Scientist: The target is a bacterial ASCH domain-containing protein.

Its sequence is: MRAISLWQPWASAMAFGHKTIETRSWSTDYRGPLAIHAAKRWTGEERRLSACFAEWFGAPELLTPPRGCIVAVLELYGCESTESLETIATKEQLLGDYGEGRFAWRTRNLLKLPDPIAYRGAQGFFRVPDSLLNEAIGR

The starting minibinder is: DKFKKIVKEAYNILERLANKFGKGSKDDKKKMEKVIKYSEKKLKEIANSDATSGDLMNVLFSDDFYNEFRKYMSRSQALKILKELIYFLPSLKQ

Backbone model:
Amino acid sequence: MRAISLWQPWASAMAFGHKTIETRSWSTDYRGPLAIHAAKRWTGEERRLSACFAEWFGAPELLTPPRGCIVAVLELYGCESTESLETIATKEQLLGDYGEGRFAWRTRNLLKLPDPIAYRGAQGFFRVPDSLLNEAIGR
Amino acid sequence: DKFKKIVKEAYNILERLANKFGKGSKDDKKKMEKVIKYSEKKLKEIANSDATSGDLMNVLFSDDFYNEFRKYMSRSQALKILKELIYFLPSLKQ
Repeated sequence: MRAISLWQPWASAMAFGHKTIETRSWSTDYRGPLAIHAAKRWTGEERRLSACFAEWFGAPELLTPPRGCIVAVLELYGCESTESLETIATKEQLLGDYGEGRFAWRTRNLLKLPDPIAYRGAQGFFRVPDSLLNEAIGR
Repeated sequence: DKFKKIVKEAYNILERLANKFGKGSKDDKKKMEKVIKYSEKKLKEIANSDATSGDLMNVLFSDDFYNEFRKYMSRSQALKILKELIYFLPSLKQ
């Protein structure tokens, strides 16, 4: 399965279903299953933002979010220019970067992993064995 | 009280950002004054209620709050102000 990596707290915002659009500087024609990876990065800024998101979402588990892990699987079903978007909820816009020249990756069919899977991330798309994910989602 | 101090700090941040964006034309200054007045009104309502820090976040992240800013500025400008306000506020809960 293809995967992308996000910094916390945005990875957990996706895994909890608060963030459904990922914004990137590059577009993709890929459509289909996508694993969400939470990067290991954890500076004072990410810790502070995670505490804000914990309050905002009523999710105290965001105080100590998973890092260096696969946290969810979902479906990538759309990719469009952020400039072409006319109506996006304010909450969604605050969870991404909707500047010019960027792309909104639309997702659906979220499946949060009950137990995050330790896995090394990479930039851009990377591969996670389907067998690893099938076991985690109870197949 | 600690919650009222947090709300006052949010207003001070908004005032600083609005003054920064209002250094342009007379029209820009008038627009920023309207945004500041709206924001002060909403923040005073929260400060005078039984609101929690979560209620403050829900107001700051609301479509109504954002749409008021959008009456006077671009999407990029409105989101920049709101992100700076929300992301640079001290912890709303200790």

Colleague: All structures and effects on binding here are computed predictions, not measurements.

Scientist: What does G54R, in the binder's helix 3, do in the first round?

Colleague: It is predicted to improve binding greatly and becomes the running best. Glycine only grazes the target's Glu55, whereas arginine reaches lightly along Glu55, Trp56, Phe57 and Gly58. Elsewhere, binder Tyr66 gains a hydrogen bond to target Gln93. A positive charge near the glutamate may help, as may replacing a flexible glycine within a helix.

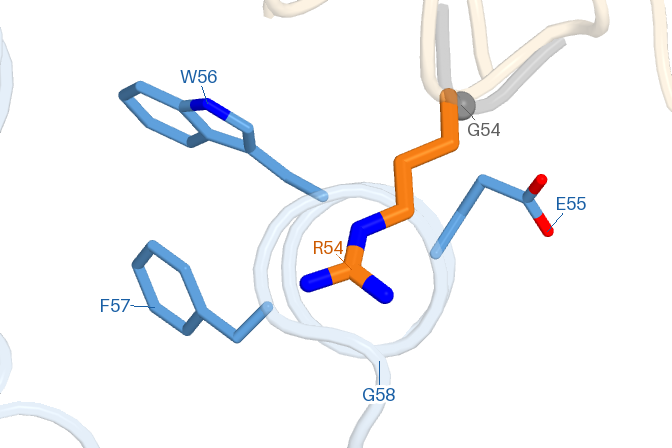
G54R is shown beside target Glu55, Trp56, Phe57 and Gly58, with the old side chain gray, the new one orange and target residues blue. These views use one predicted model apiece and draw its polar contacts as dashes; only those that persist from model to model count as bonds in the text.

Scientist: With that carried forward, how does Y66T in helix 4 fare?

Colleague: It ranks far lower and is dropped. Threonine still rests against the target's Thr90 but loses tyrosine's hydrogen bond to Gln93. The shorter side chain probably cannot span both residues.

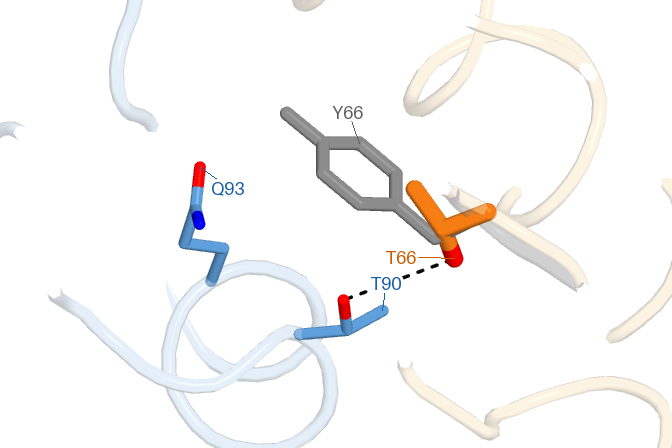
Y66T is shown with target Thr90 and Gln93.

Scientist: What about R54T and N58Y together in helix 3?

Colleague: The pair is expected to hurt badly, so neither stays. Threonine brushes the target's Glu55 and Trp56 without reaching Phe57 or Gly58, while tyrosine gives up asparagine's faint contact with Trp56. Binder Lys93 also loses its salt bridge to target Glu55. Either mutation could be responsible.

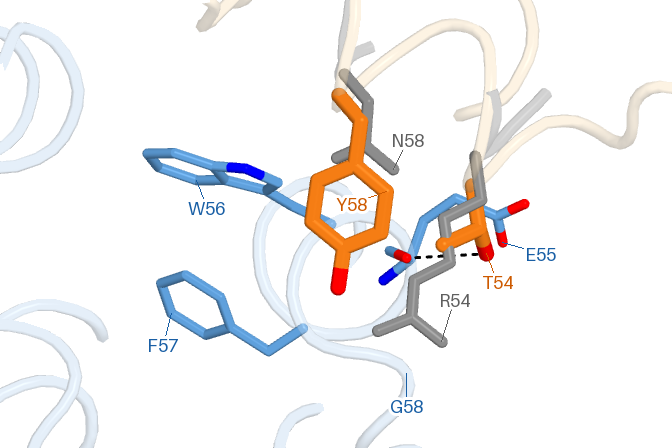
R54T and N58Y appear beside target Glu55, Trp56, Phe57 and Gly58.

Scientist: And S53L, in the same helix?

Colleague: That is predicted to be helpful, and it joins the running best. The contacts don't readily explain why, since serine sits against the target's Glu55 and leucine only skims it. Binder Ile86 meanwhile shifts from target Trp56 to Cys52. Leucine's stronger preference for helices is one possible reason.

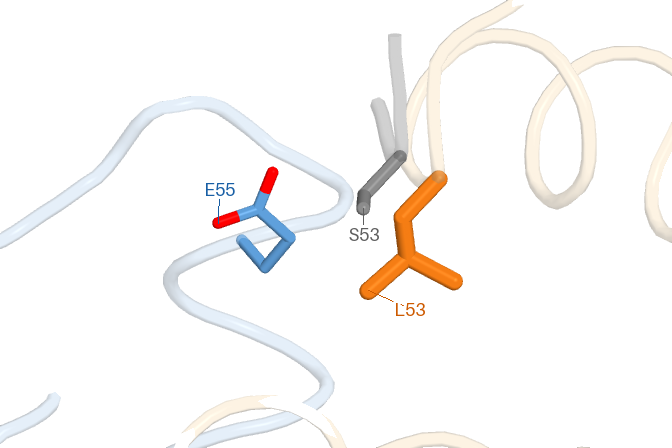
S53L is shown next to target Glu55.

Scientist: What happens with R75N in helix 5?

Colleague: It is predicted to impair binding, so arginine stays. Arginine hydrogen-bonds to the target's Thr82 and Leu85 backbones and to Gln93, and lies against Tyr98. Asparagine manages only a light touch on Gln93, presumably because it is much shorter, and it also lacks the charge.

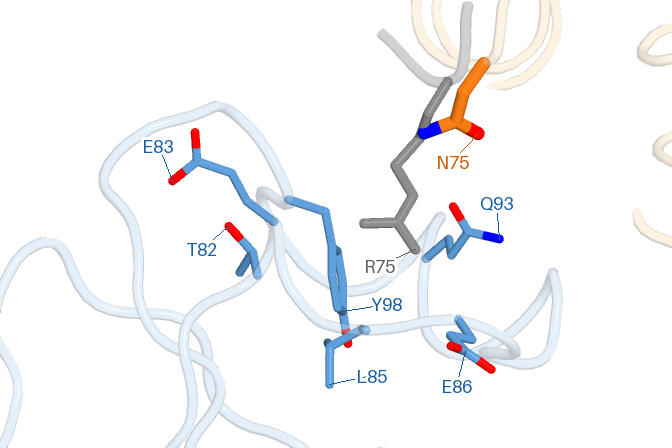
R75N appears among target Thr82, Leu85, Gln93, Tyr98 and their neighbours.

Scientist: Further along that helix, what does S91N do?

Colleague: It is predicted to be harmless but brings no gain, so the running best stands. Serine and asparagine both just graze the target's Arg48, which suggests that little depends on this contact.

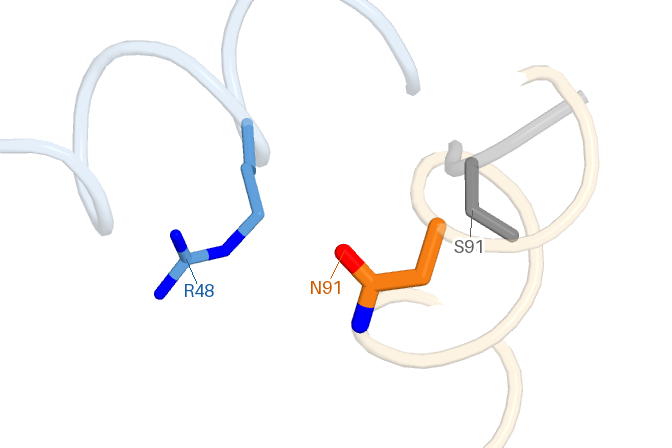
S91N is shown beside target Arg48.

Scientist: How does the round combining R75K and L79R go?

Colleague: It is predicted to destabilize the complex severely and is set aside. Lysine loses the hydrogen bonds of binder Arg75 and merely approaches the target's Leu85 and Glu86. At binder position 79, also in helix 5, arginine keeps leucine's contact with target Gln93 and adds hydrogen bonds to it and to the Tyr98 backbone. Those may not repay the cost of partly burying a charge, though the mutations aren't separated here.

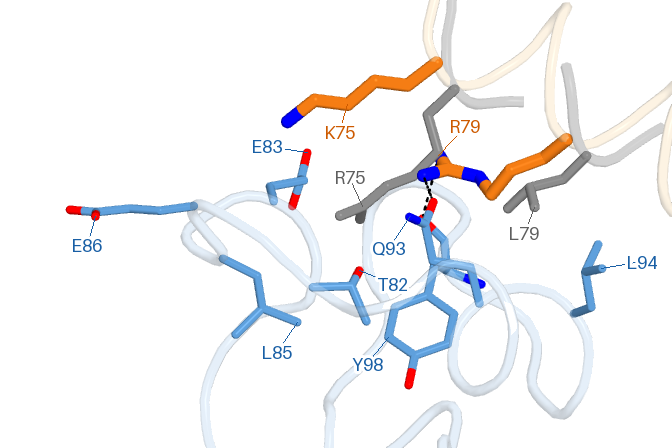
R75K and L79R appear with target residues including Thr82, Leu85, Glu86, Gln93 and Tyr98.

Scientist: And L79Y on its own?

Colleague: That ranks far lower, and leucine is retained. Tyrosine meets the target's Gln93 as leucine does, but binder Tyr66 and Arg75 both lose their hydrogen bonds to that glutamine. The bulky ring seems to disturb its neighbours.

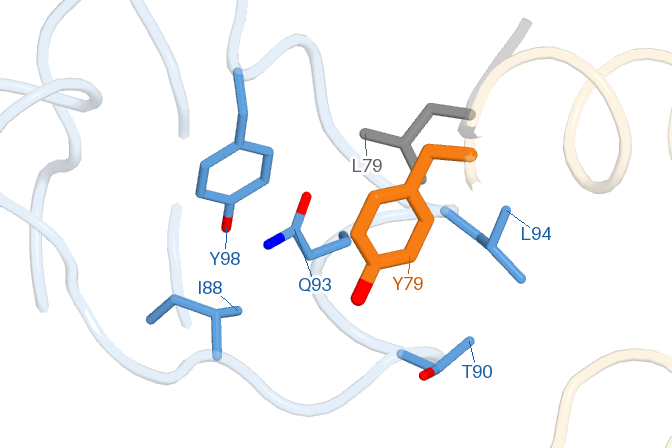
L79Y is shown with target Ile88, Thr90, Gln93, Leu94 and Tyr98.

Scientist: What comes of R54D with Y66K?

Colleague: They are expected to hurt greatly and are not kept. No reliable bound arrangement emerges, so the new contacts are unknown. Aspartate might repel the target's Glu55, and lysine may be a poor substitute for the ring against Thr90 and Gln93, but both ideas are conjecture.

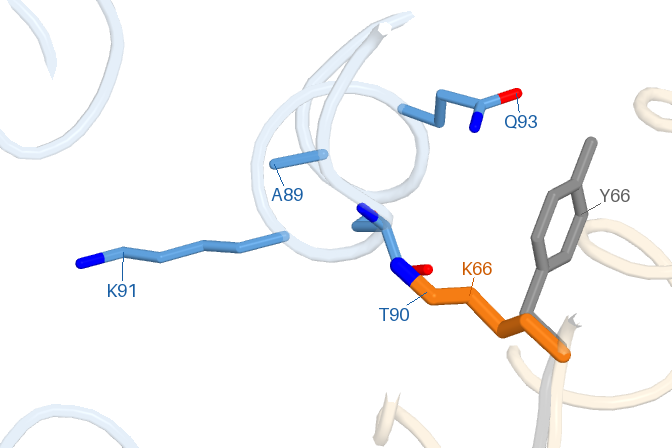
Y66K is shown near target Ala89, Thr90, Lys91 and Gln93, with the variant laid onto the earlier design's pose.

Scientist: How about D63M in helix 4?

Colleague: It is predicted to be very harmful, so aspartate remains. Aspartate hydrogen-bonds to both the backbone and side chain of the target's Thr90. Methionine offers only packing against Ala89 and Thr90, and this spot apparently needs a good hydrogen-bond acceptor more than a greasy surface.

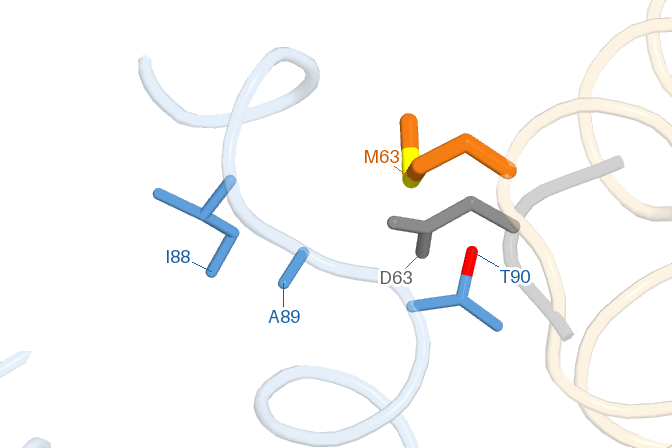
D63M appears beside target Ile88, Ala89 and Thr90.

Scientist: Suppose Y66L is paired with P90W in helix 5?

Colleague: The variant ranks far below the running best and is discarded. Leucine keeps the contact with target Thr90 but loses Gln93. Tryptophan covers the target's Arg48 and Cys52, as proline does, and adds Ala51. Losing Gln93 echoes Y66T, although the large tryptophan could share the blame.

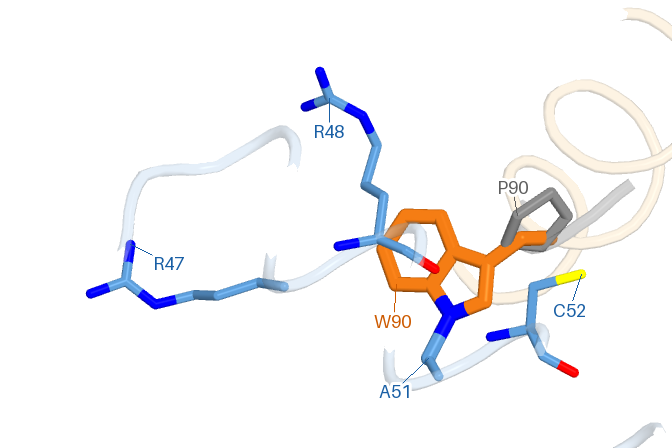
P90W is shown with target Arg47, Arg48, Ala51 and Cys52.

Scientist: What do R54L and D63S do together?

Colleague: They are predicted to impair binding sharply, and neither is carried forward. Leucine grazes the target's Glu55 and Trp56 without arginine's reach or charge. Serine loses aspartate's hydrogen bonds to target Thr90, and binder Tyr66 and Arg75 lose theirs to target Gln93. With several patches changing, the cost can't be assigned to one mutation.

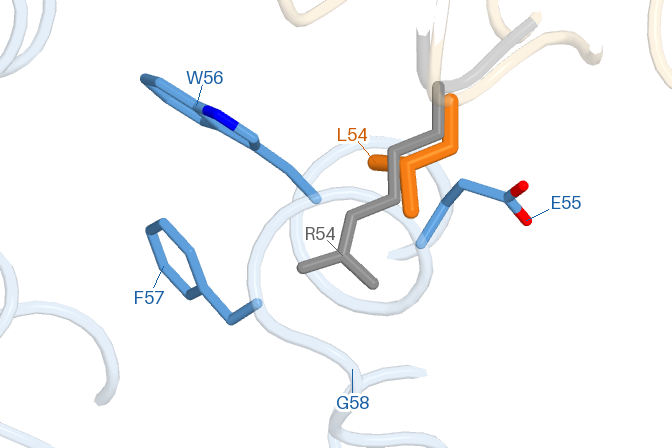
R54L appears beside target Glu55, Trp56, Phe57 and Gly58.

Scientist: And R75Q with F88I, both in helix 5?

Colleague: This pair ranks lower, leaving the running best unchanged. Glutamine keeps a hydrogen bond to the target's Gln93 but loses arginine's hold on Thr82, Leu85 and Tyr98. Binder position 88 has no consistent target contact with either side chain, so position 75 is the likelier cause, though an effect on the binder's fold is possible.

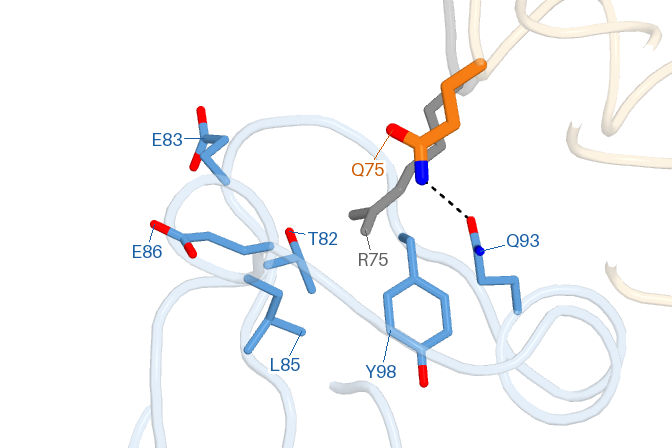
R75Q is shown among target Thr82, Leu85, Gln93, Tyr98 and nearby residues.

Scientist: What about a round with N58L and P90A?

Colleague: Together they are predicted to stabilize the complex greatly, and both enter the running best. Leucine, like asparagine, only skims the target's Trp56. Alanine keeps proline's contacts with target Arg48 and Cys52 and adds Leu49, while binder Arg54 now settles against target Glu55 and hydrogen-bonds to its backbone. Removing proline may relieve strain in helix 5, and leucine may steady helix 3, but neither can be credited alone.

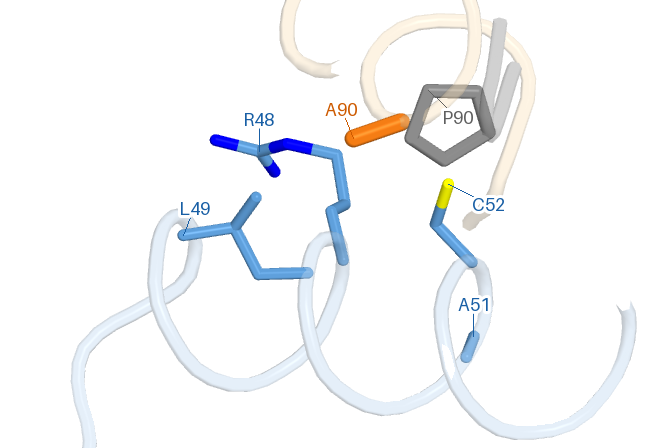
P90A appears with target Arg48, Leu49, Ala51 and Cys52.

Scientist: From there, how do L58V and F61M in helix 3 fare?

Colleague: They are predicted to be harmful and are left out. Valine loses leucine's slight touch on target Trp56, while methionine contacts the target's Trp56 and Leu94 just as phenylalanine does. Valine's weaker helix preference could matter, or a flexible methionine may fill this hydrophobic patch less well than a ring.

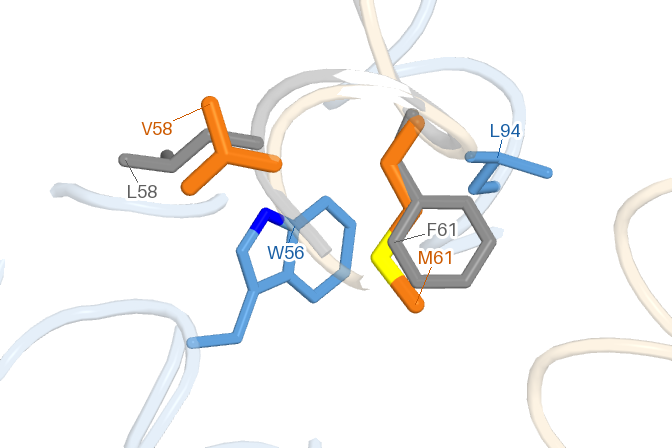
F61M and L58V are shown with target Trp56 and Leu94.

Scientist: What is the result for R75K with L79I?

Colleague: It ranks about level, so the running best holds. Isoleucine preserves leucine's packing against the target's Gln93 and Leu94. Lysine loses the backbone hydrogen bonds to target Thr82 and Leu85, staying loosely near Thr82, Gln93 and Tyr98. A long, positive side chain may therefore matter more than those bonds. This also casts suspicion on L79R in the earlier pair, though the surrounding design has changed.

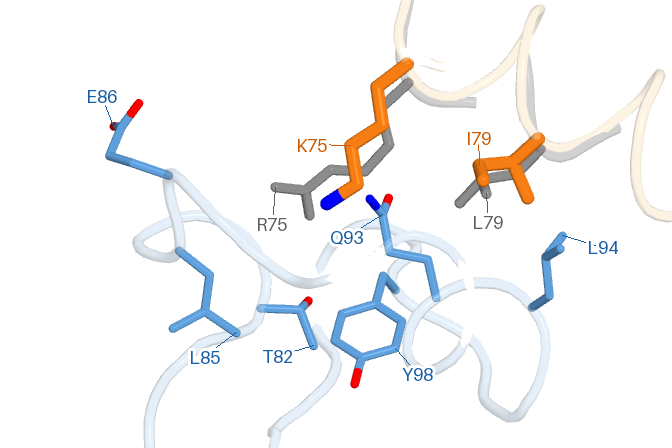
R75K and L79I appear with target residues including Thr82, Leu85, Gln93, Leu94 and Tyr98.

Scientist: And R54K alone?

Colleague: Predicted binding is essentially unchanged, and arginine stays. Lysine still lies against the target's Glu55 but lacks the hydrogen bonds to the Glu55 and Trp56 backbones. Length and positive charge, which the two side chains share, seem to be enough.

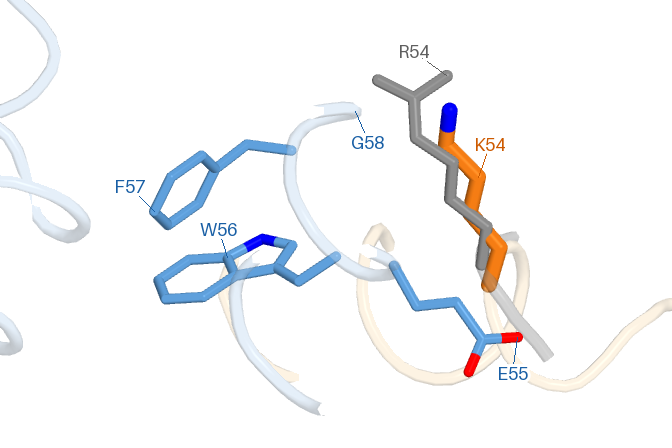
R54K is shown beside target Glu55, Trp56, Phe57 and Gly58.

Scientist: How about R75K with K93F, in the loop after helix 5?

Colleague: The pair is expected neither to help nor to hurt, and it isn't adopted. Lysine at binder position 75 again gives up the backbone bonds. At position 93, phenylalanine loses the contact with target Arg48 and the salt bridge to Glu55, but rests against Ala51, Cys52 and Glu55. Its packing may offset the lost charge pairing.

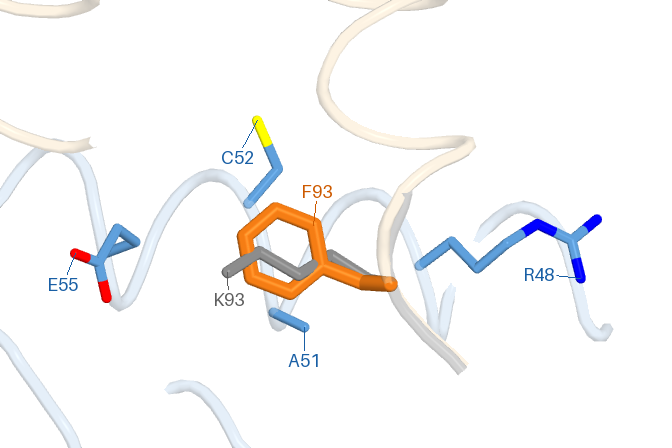
K93F appears with target Arg48, Ala51, Cys52 and Glu55.

Scientist: Which design is best overall?

Colleague: The one carrying S53L, G54R, N58L and P90A, which ranks far higher than the start and has a confidently predicted interface.

Its sequence is: DKFKKIVKEAYNILERLANKFGKGSKDDKKKMEKVIKYSEKKLKEIANSDATLRDLMLVLFSDDFYNEFRKYMSRSQALKILKELIYFLASLKQ

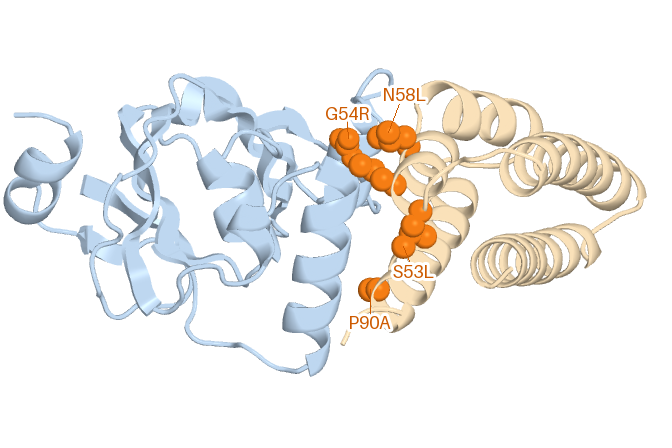
The whole final complex is shown with the target pale blue, the binder pale orange and the side chains that differ from the start as orange spheres.

Scientist: So what does this target want from a binder?

Colleague: The predictions favor a hydrophobic centre flanked by polar contacts. Binder Met57, Phe61, Leu79, Leu82 and Ile86 cover the target's Trp56 and Leu94, while binder Tyr87 and Ala90 meet target Leu49, though several of these positions are never varied. Around the target's Thr90 and Gln93, the favored partners are a hydrogen-bond acceptor like aspartate at binder position 63 and a tyrosine at 66, which both packs and hydrogen-bonds.

Binder positions 54 and 75 do best with long, positive side chains, and 79 with leucine or isoleucine. Helix-friendly residues appear to suit 53, 58 and 90, while 91 and 93 tolerate the mutations tried.

The predictions argue against glycine at 54, methionine at 63, a short side chain at 66, a short neutral one at 75 and a bulky ring at 79. On evidence from paired mutations only, they also disfavor arginine at 79 and proline at 90.